Mutating a minibinder against a bacterial nucleotidyltransferase domain-containing protein

Target sequence: MPTALEMKPEEWRKFKPGRKVATRAAQSKYLKKRRAKGLELAKKASLLLRQRYGAKRVVLFGSLARTKTFSSWSDIDLAAWGIAPDKFFSAVAAVTGLSPDFRIDLVEPDTCREAMKDSIQKHGIEI

Starting binder, 63 residues: MLEEFRKYSREQKIRVLDALESRMYYFFAEAEKNGGKLSKREIRMFNNMLDLYVALMDEMRKD

The two are predicted to dock like this:
């Protein structure tokens, strides 16, 4: 890259004006990569729930299922059917232990709050 | 459950307690809808969940 002394003065201004656009592009790229990592982890959690805890159906919901609301501190929200009630809390602990990078909220769909049931129904993605 | 809970990380303990609270809240809210009535089975289930909740909270407070 040329040094500032090798650049024309009008090039100095051009060199700086892209900072704000590059910052937005860098933020967008980060969120896209993080969302992709979150989806991959959600699939890993679904497999664990099916194989070790008897889950018959697993649904991803919340901000990770909705691209408009996803942020860098978004949780992974999963609802799972078929896990025996006395095994559910062990399943919660197990998915929580999969990664320190994401908080994974595992929800009982039959006993969760109505707003959460609505989100699962309206925006849920089977995984 | 208490033995396994002692081995969980703090984050795992928090997530488990939150899940138990959510289940307890469901039965409380259902009682409110039914004019404060719970079946004998639901009362037994709630009392068992409450006993477990207290034991887990006591374990949490040791840390």
């Amino acid at each position: 890259m040329p040094t500032a002394l090798e650049m024309k003065p009008e090039e100095w201004r051009k060199f700086k004006p892209g900072r704000k656009v590059a910052t937005r592009a860098a933020q967008s790229k980060y969120l896209k990569k993080r969302r992709a990592k979150g989806l991959e982890l959600a699939k890993k959690a679904s497999l664990l729930l099916r194989q070790r805890y008897g889950a018959k159906r697993v649904v991803l919901f919340g901000s990770l299922a909705r691209t408009k609301t996803f942020s860098s501190w978004s949780d992974i929200d999963l609802a799972a059917w078929g896990i025996a009630p006395d095994k559910f809390f062990s399943a919660v602990a197990a998915v929580t232990g999969l990664s320190p990078d994401f908080r994974i909220d595992l929800v009982e769909p039959d006993t969760c709050r109505e707003a959460m049931k609505d989100s699962i129904q309206k925006h849920g993605i089977e995984i | 459950m208490l033995e396994e809970f002692r081995k969980y990380s703090r984050e795992q303990k928090i997530r488990v307690l939150d899940a138990l609270e959510s289940r307890m809240y469901y039965f409380f809210a259902e009682a409110e809808k039914n004019g404060g009535k719970l079946s004998k089975r639901e009362i037994r289930m709630f009392n068992n969940m409450l006993d477990l909740y207290v034991a887990l909270m006591d374990e949490m407070r040791k840390d």

The site centres on a target helix carrying F88, F89, S90, V92, A93, T96 and G97, flanked by loop residues including P85, R103, E108 and T111. The binder meets it mainly with its second helix. Mutations are always in the binder, and every residue numbered 85 or above is the target's. All structures and binding effects here are computed, not measured.

1. The first variant combines R23K and Y26W. R23 packs against target P85 and F89, hydrogen bonds to the P85 backbone and forms a salt bridge with E108, while Y26 rests on T111. Predicted binding is about unchanged, so the starting design remains the running best. The pose shifts: K23 contacts F89, V92, D105 and the L106 backbone, and W26 only grazes R113. One set of contacts seems to have been traded for a comparable one.

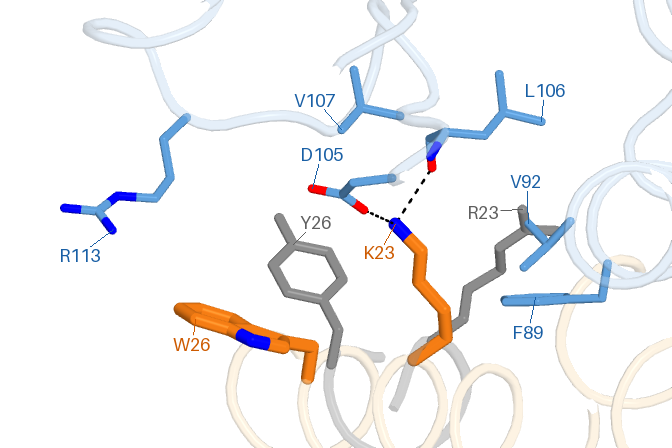
R23K and Y26W near target F89, V92, D105 and R113, with the old binder overlaid on the new pose (old side chains gray, new orange, target blue). Throughout, dashed lines are the polar contacts of just the one model drawn; a bond that most other predictions lack is treated as absent in the text.

2. Y8F removes the hydroxyl from a loop residue touching target A93, and R23F replaces the partner of E108. The modelled interaction gets weaker, and no reliable pose emerges. Phenylalanine cannot form a salt bridge, a plausible cost, though Y8F may contribute.

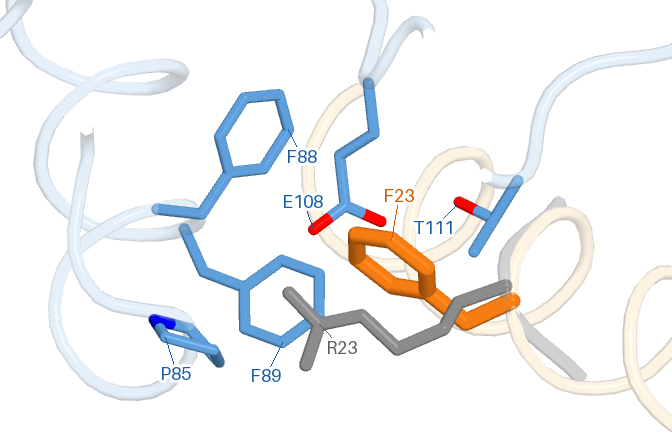
R23F overlaid on the earlier pose, near target P85, F89 and E108.

3. Next come Q12E and L20I. Q12 hydrogen bonds to the target's A93 backbone and packs on A93 and T96; L20 lies against F89. The pair is predicted to diminish binding, leaving the binder's position uncertain. Glutamate lacks the amide hydrogens that glutamine can offer a backbone carbonyl, which may be the problem.

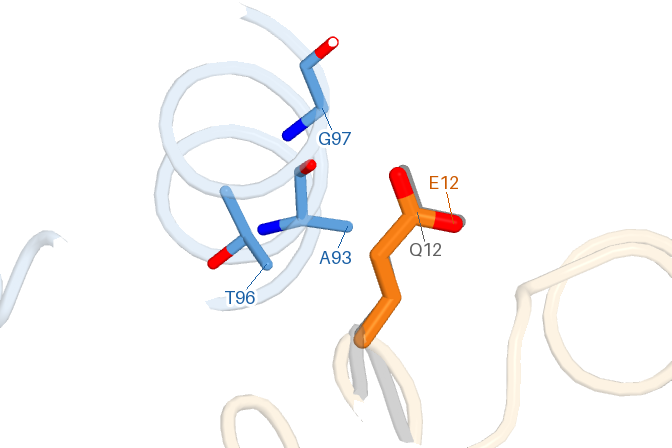
Q12E overlaid on the earlier pose, beside target A93, T96 and G97.

4. Here Q12E is paired with R23K, altering the residues that meet the A93 backbone and E108. The modelled interaction weakens, with no dependable pose. Since K23 was tolerated in variant 1, suspicion falls on Q12E.

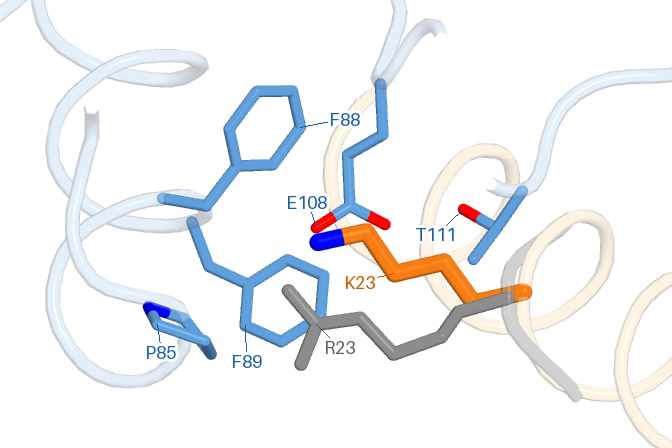
R23K overlaid on the earlier pose, near target P85, F89 and E108.

5. R23K, at the E108 salt bridge, now comes with N48F, on a third-helix residue with no consistent target contact. This is predicted to boost binding, and both mutations enter the running best. K23 keeps the salt bridge, packs on F88 and F89, and hydrogen bonds to T111. Binder Y26 gains a hydrogen bond to the D110 backbone, and M45 reaches P85. Lysine seems well suited to running past aromatic rings to an acid. F48 has no steady contact, so any contribution from it may be indirect.

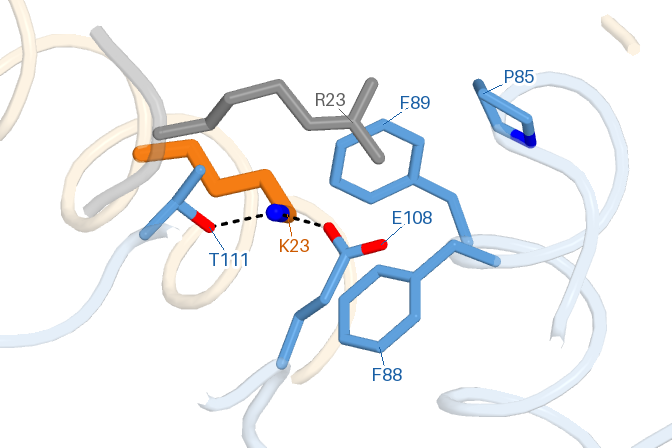
R23K among target F88, F89, E108 and T111.

6. A19S adds a hydroxyl against target F89 and V92, while Y26F removes one from the residue that touches T111 and bonds to D110. The modelled interaction gets much weaker, and the pose becomes unreliable. Losing that hydrogen bond is a tempting explanation, but the pair cannot show whether either mutation is harmful alone.

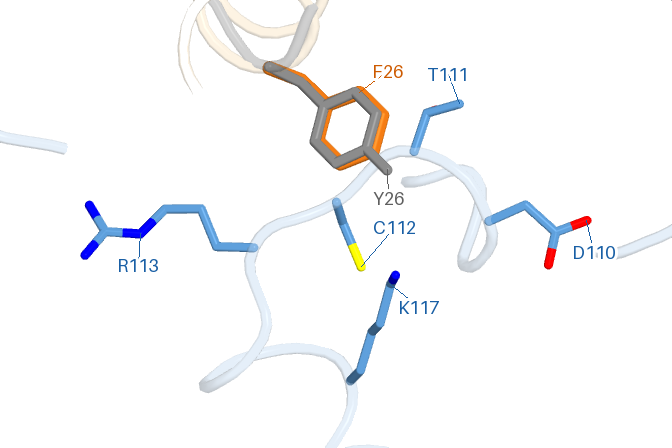
Y26F overlaid on the earlier pose, near target D110, T111 and C112.

7. This variant has E11T, R15A and Y26F. E11 and R15 both touch target T96, with R15 also close to the positive R103, and Y26 bonds to D110. Together they are predicted to boost binding, and all three are carried forward. T11 only brushes T96, A15 still packs on it, and F26 lies on T111 and C112. Relief of the arginine–arginine repulsion is a likely benefit, though it is not isolated. The D110 hydrogen bond appears dispensable here.

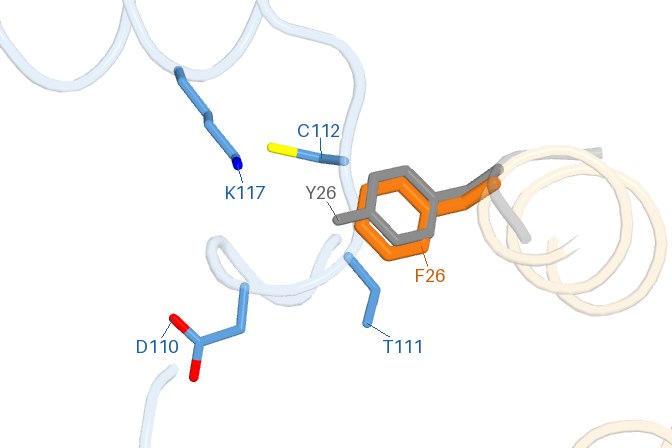
Y26F beside target D110, T111 and C112.

8. L20A shortens a side chain on target F89, and K40E and R41E reverse two charges that make no steady target contact. The modelled interaction gets weaker. A20 still touches F89, binder F48 and L52 join it, and V16 reaches V92, but the M1–F89 and Q12–G97 contacts disappear. These mixed shifts do not clearly explain the loss, and the charge reversals could be responsible.

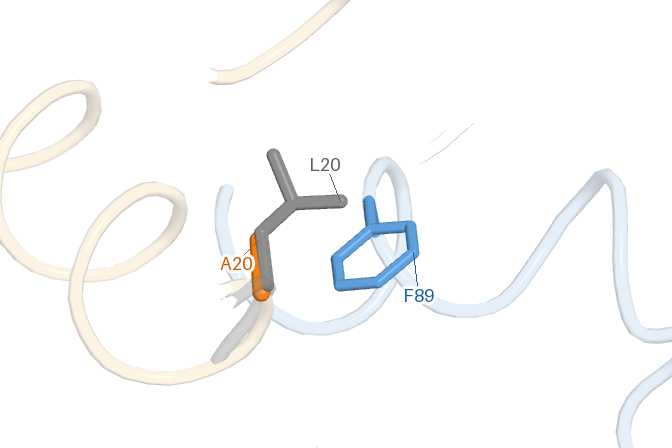
L20A against target F89.

9. Y8H, A19I and L20Y alter the residues on target A93, on F89 and V92, and on F89, respectively. The set is predicted to diminish binding sharply, and no convincing pose remains. Two enlarged neighbours may crowd F89.

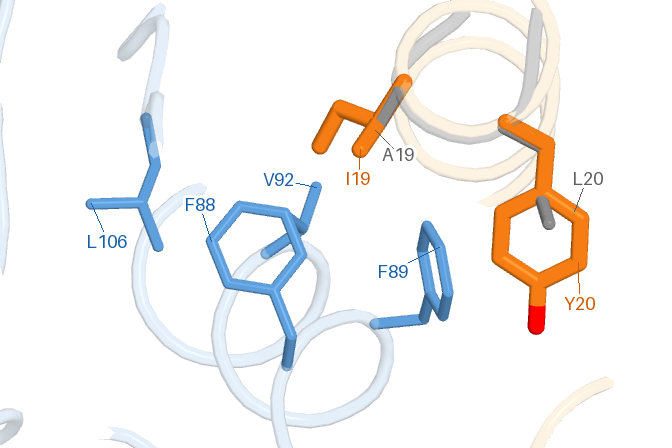
A19I and L20Y overlaid on the earlier pose, near target F88, F89 and V92.

10. Q12N shortens the residue bonded to the A93 backbone, K23H replaces the E108 partner, and L20M and M49K change two F89 contacts. Modelled binding is far weaker, with no settled pose. Asparagine may not reach, histidine is short and mostly neutral, and K49 would bring charge to a nonpolar patch. Any of these could matter.

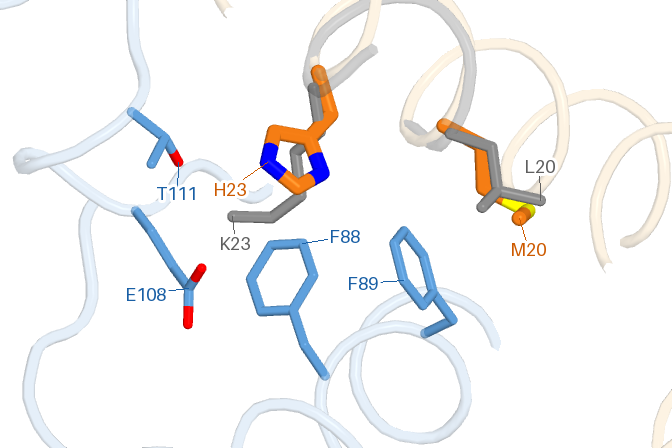
K23H and L20M overlaid on the earlier pose, near target F88, F89 and E108.

11. The mutations are Y8F, T11I, L20A and K23R, at residues that respectively touch A93, graze T96, pack on F89 and pair with E108. The modelled interaction weakens greatly, and the binder cannot be placed with confidence. Arginine keeps the charge, so simple electrostatics cannot explain this. Y8F is one suspect, having also appeared in variant 2.

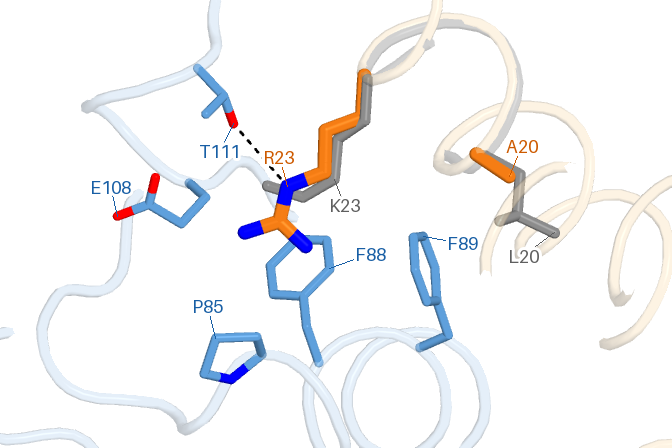
K23R and L20A near target F88, F89 and E108.

12. E4R changes the first-helix residue that hydrogen bonds to target S90, Q12E changes the A93 backbone partner, and F26Y restores a hydroxyl beside T111 and C112. This is predicted to diminish binding severely, without a reliable pose. Q12E has now accompanied losses with three different sets of partners, which strengthens the case for glutamine.

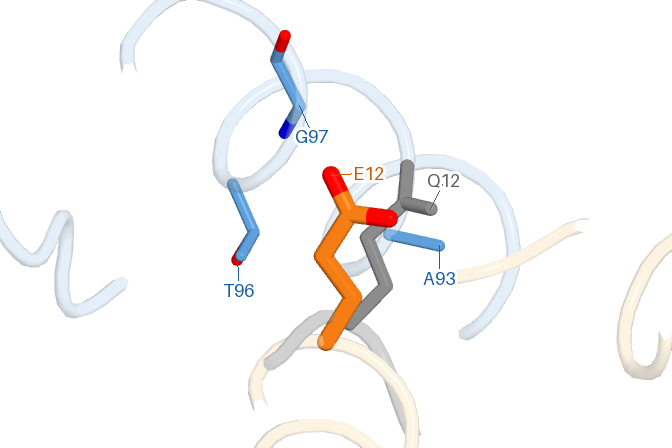
Q12E overlaid on the earlier pose, beside target A93, T96 and G97.

13. E4Q neutralizes the S90 partner, while A19D and L20R put charges where nonpolar residues meet F89 and, for A19, V92. The modelled interaction is much weaker and the pose uncertain. Burying charges against this greasy surface probably costs too much in lost hydration.

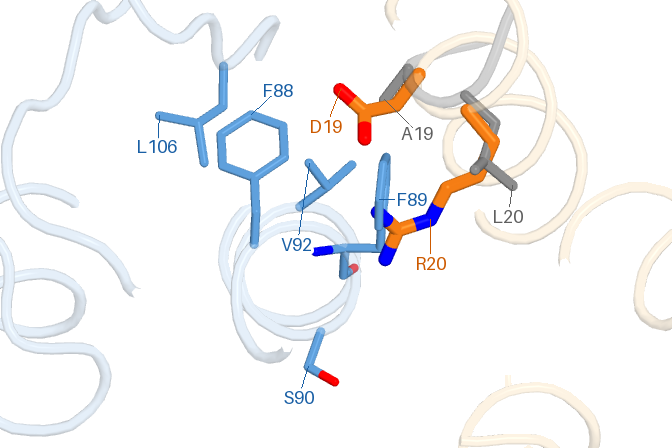
A19D and L20R overlaid on the earlier pose, near target F88, F89 and V92.

14. This variant combines D18R, A19S, F27Y and M60F. D18 and F27 only skim target R103 and T111, A19 packs on F89 and V92, and M60 has no steady contact. The modelled interaction gets stronger, and all four join the running best. S19 keeps alanine's contacts, Y27 still skims T111, F60 makes no lasting contact, and R18 sits near the like charge of R103. These contacts do not explain the gain. Both mutations from variant 6 are now present, so their effects seem to depend on context.

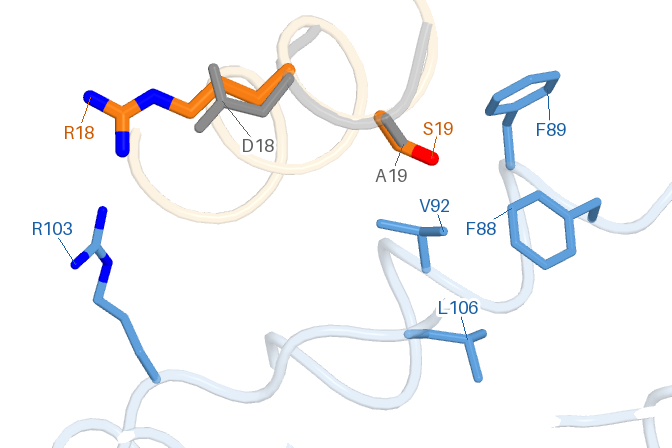
A19S and D18R near target F89, V92 and R103.

15. A15G, S19W, F26Y and M49Q change residues packed on T96, on F89 and V92, on T111, and on F89, respectively. Predicted binding drops steeply, with no trustworthy pose. Glycine may loosen the helix, tryptophan may not fit, and glutamine makes an F89 contact polar.

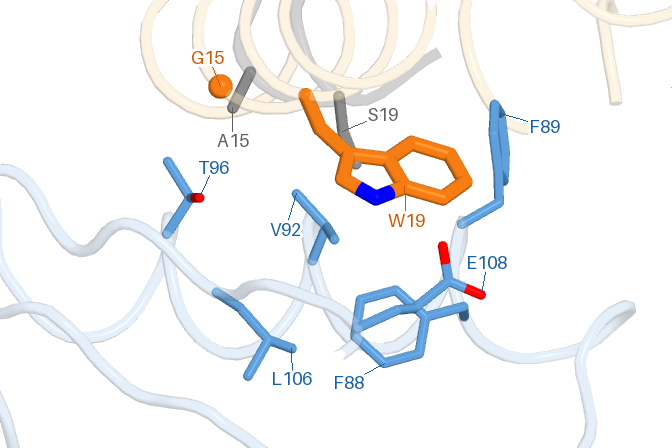
S19W and A15G near target F89, V92 and T96.

16. V16I enlarges a residue lying on target F89 and A93, and K23A removes the lysine contacting F88, F89, E108 and T111. The modelled interaction gets far weaker, and no clear pose survives. Alanine can supply neither the salt bridge nor the hydrogen bond, the likelier cause, although I16 could also crowd the target helix.

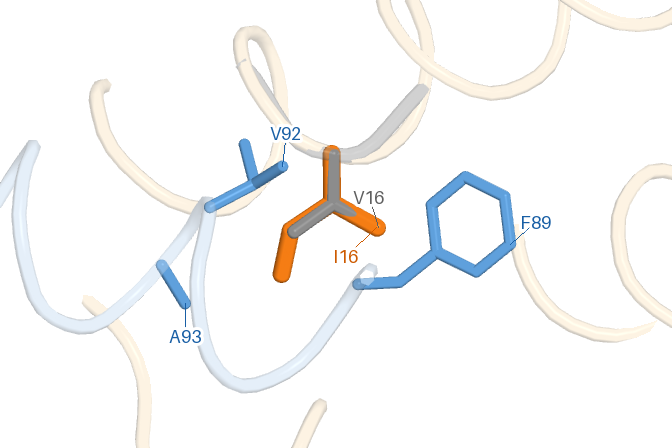
V16I overlaid on the earlier pose, against target F89, V92 and A93.

17. E4I replaces the S90 partner, and S19A restores alanine against F89 and V92. The pair is predicted to diminish binding greatly, leaving the pose unresolved. Alanine was compatible with earlier running bests, so the loss of E4's hydrogen bond is the more natural suspect.

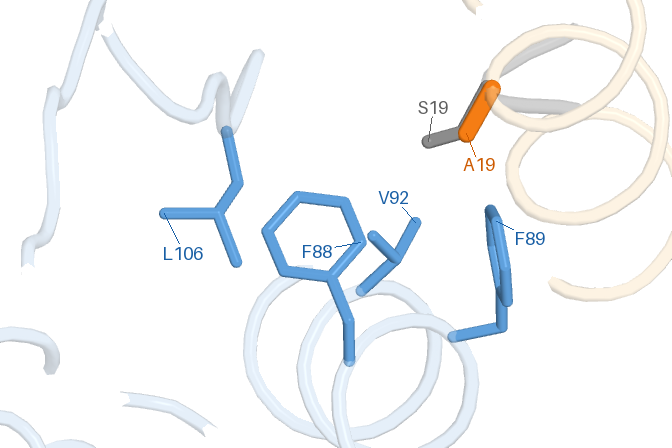
S19A overlaid on the earlier pose, near target F88, F89 and V92.

18. E4A and S19Q revisit the same residues, one bonded to S90 and the other packed on F89 and V92. The modelled interaction is much weaker. A4 loses steady contact with the target, while Q19 packs on F88, F89 and V92 and hydrogen bonds to D105 and the L106 backbone. The extra contacts may fail to repay the loss at S90, or may themselves disturb the fit.

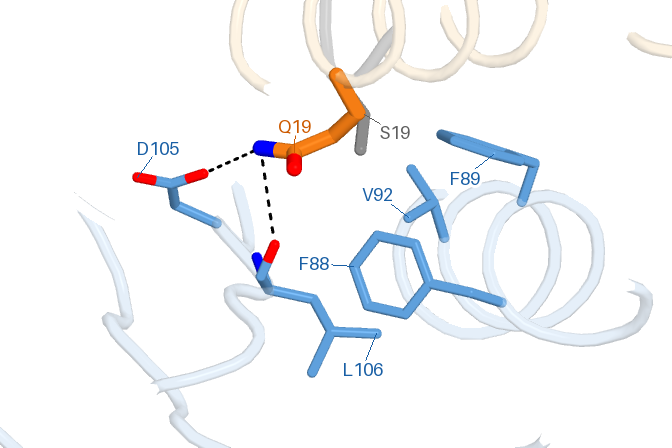
S19Q among target F88, F89, V92, D105 and L106.

19. L20A and M49V shrink two residues that both pack on target F89. This is predicted to boost binding, and both are kept. A20 and V49 still touch F89, and smaller nonpolar side chains may let the two helices settle more closely around its ring. L20A also appeared in the losses of variants 8 and 11, so the credit belongs to the pair in this setting.

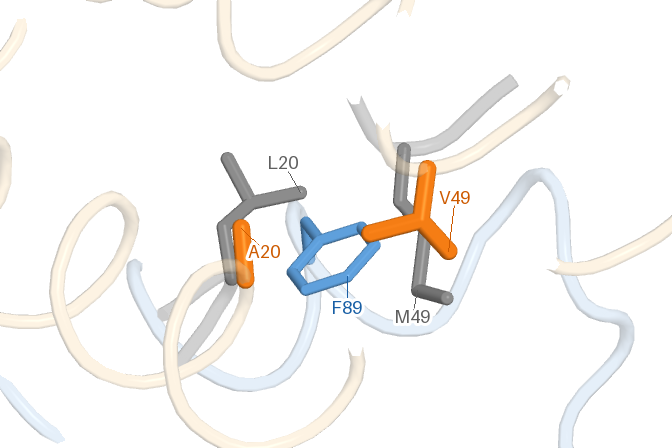
L20A and M49V around target F89.

Variant 19 is the overall best, with a confidently modelled interface and far stronger predicted binding than the start. It carries E11T, R15A, D18R, A19S, L20A, R23K, Y26F, F27Y, N48F, M49V and M60F.

Final binder: MLEEFRKYSRTQKIAVLRSAESKMYFYFAEAEKNGGKLSKREIRMFNFVLDLYVALMDEFRKD

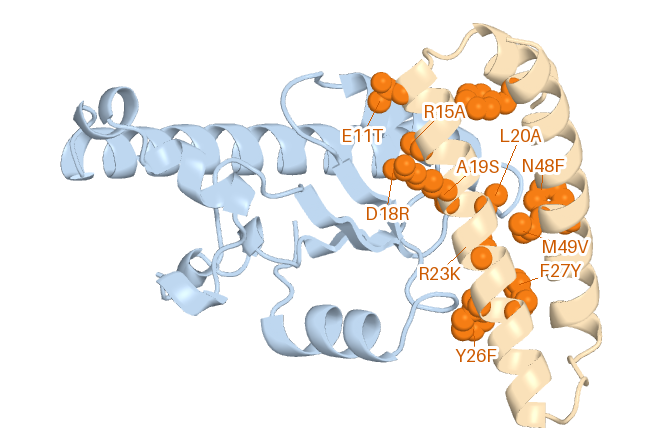
The final complex, with the target pale blue, the binder pale orange and side chains that differ from the start as orange spheres.

The predictions favor a binder that surrounds target F89 with uncharged, mostly nonpolar side chains: M1, V16, S19, A20, V49 and L52. Positions 19 and 20 do best when small, and every variant adding bulk or charge there fares worse. Binder M45 and F48 extend this surface onto P85, and F26 covers T111 and C112.

Around that core, the predictions favor three polar anchors: E4 to target S90, Q12 to the A93 backbone, and K23 to E108 and T111. Y8 on A93 also looks worth keeping, as does alanine at 15, on T96 near R103. The changes to avoid are replacing E4 or Q12, removing the positive charge at 23, and making position 49 polar. Every variant changes several residues, so these preferences are inferred from combinations.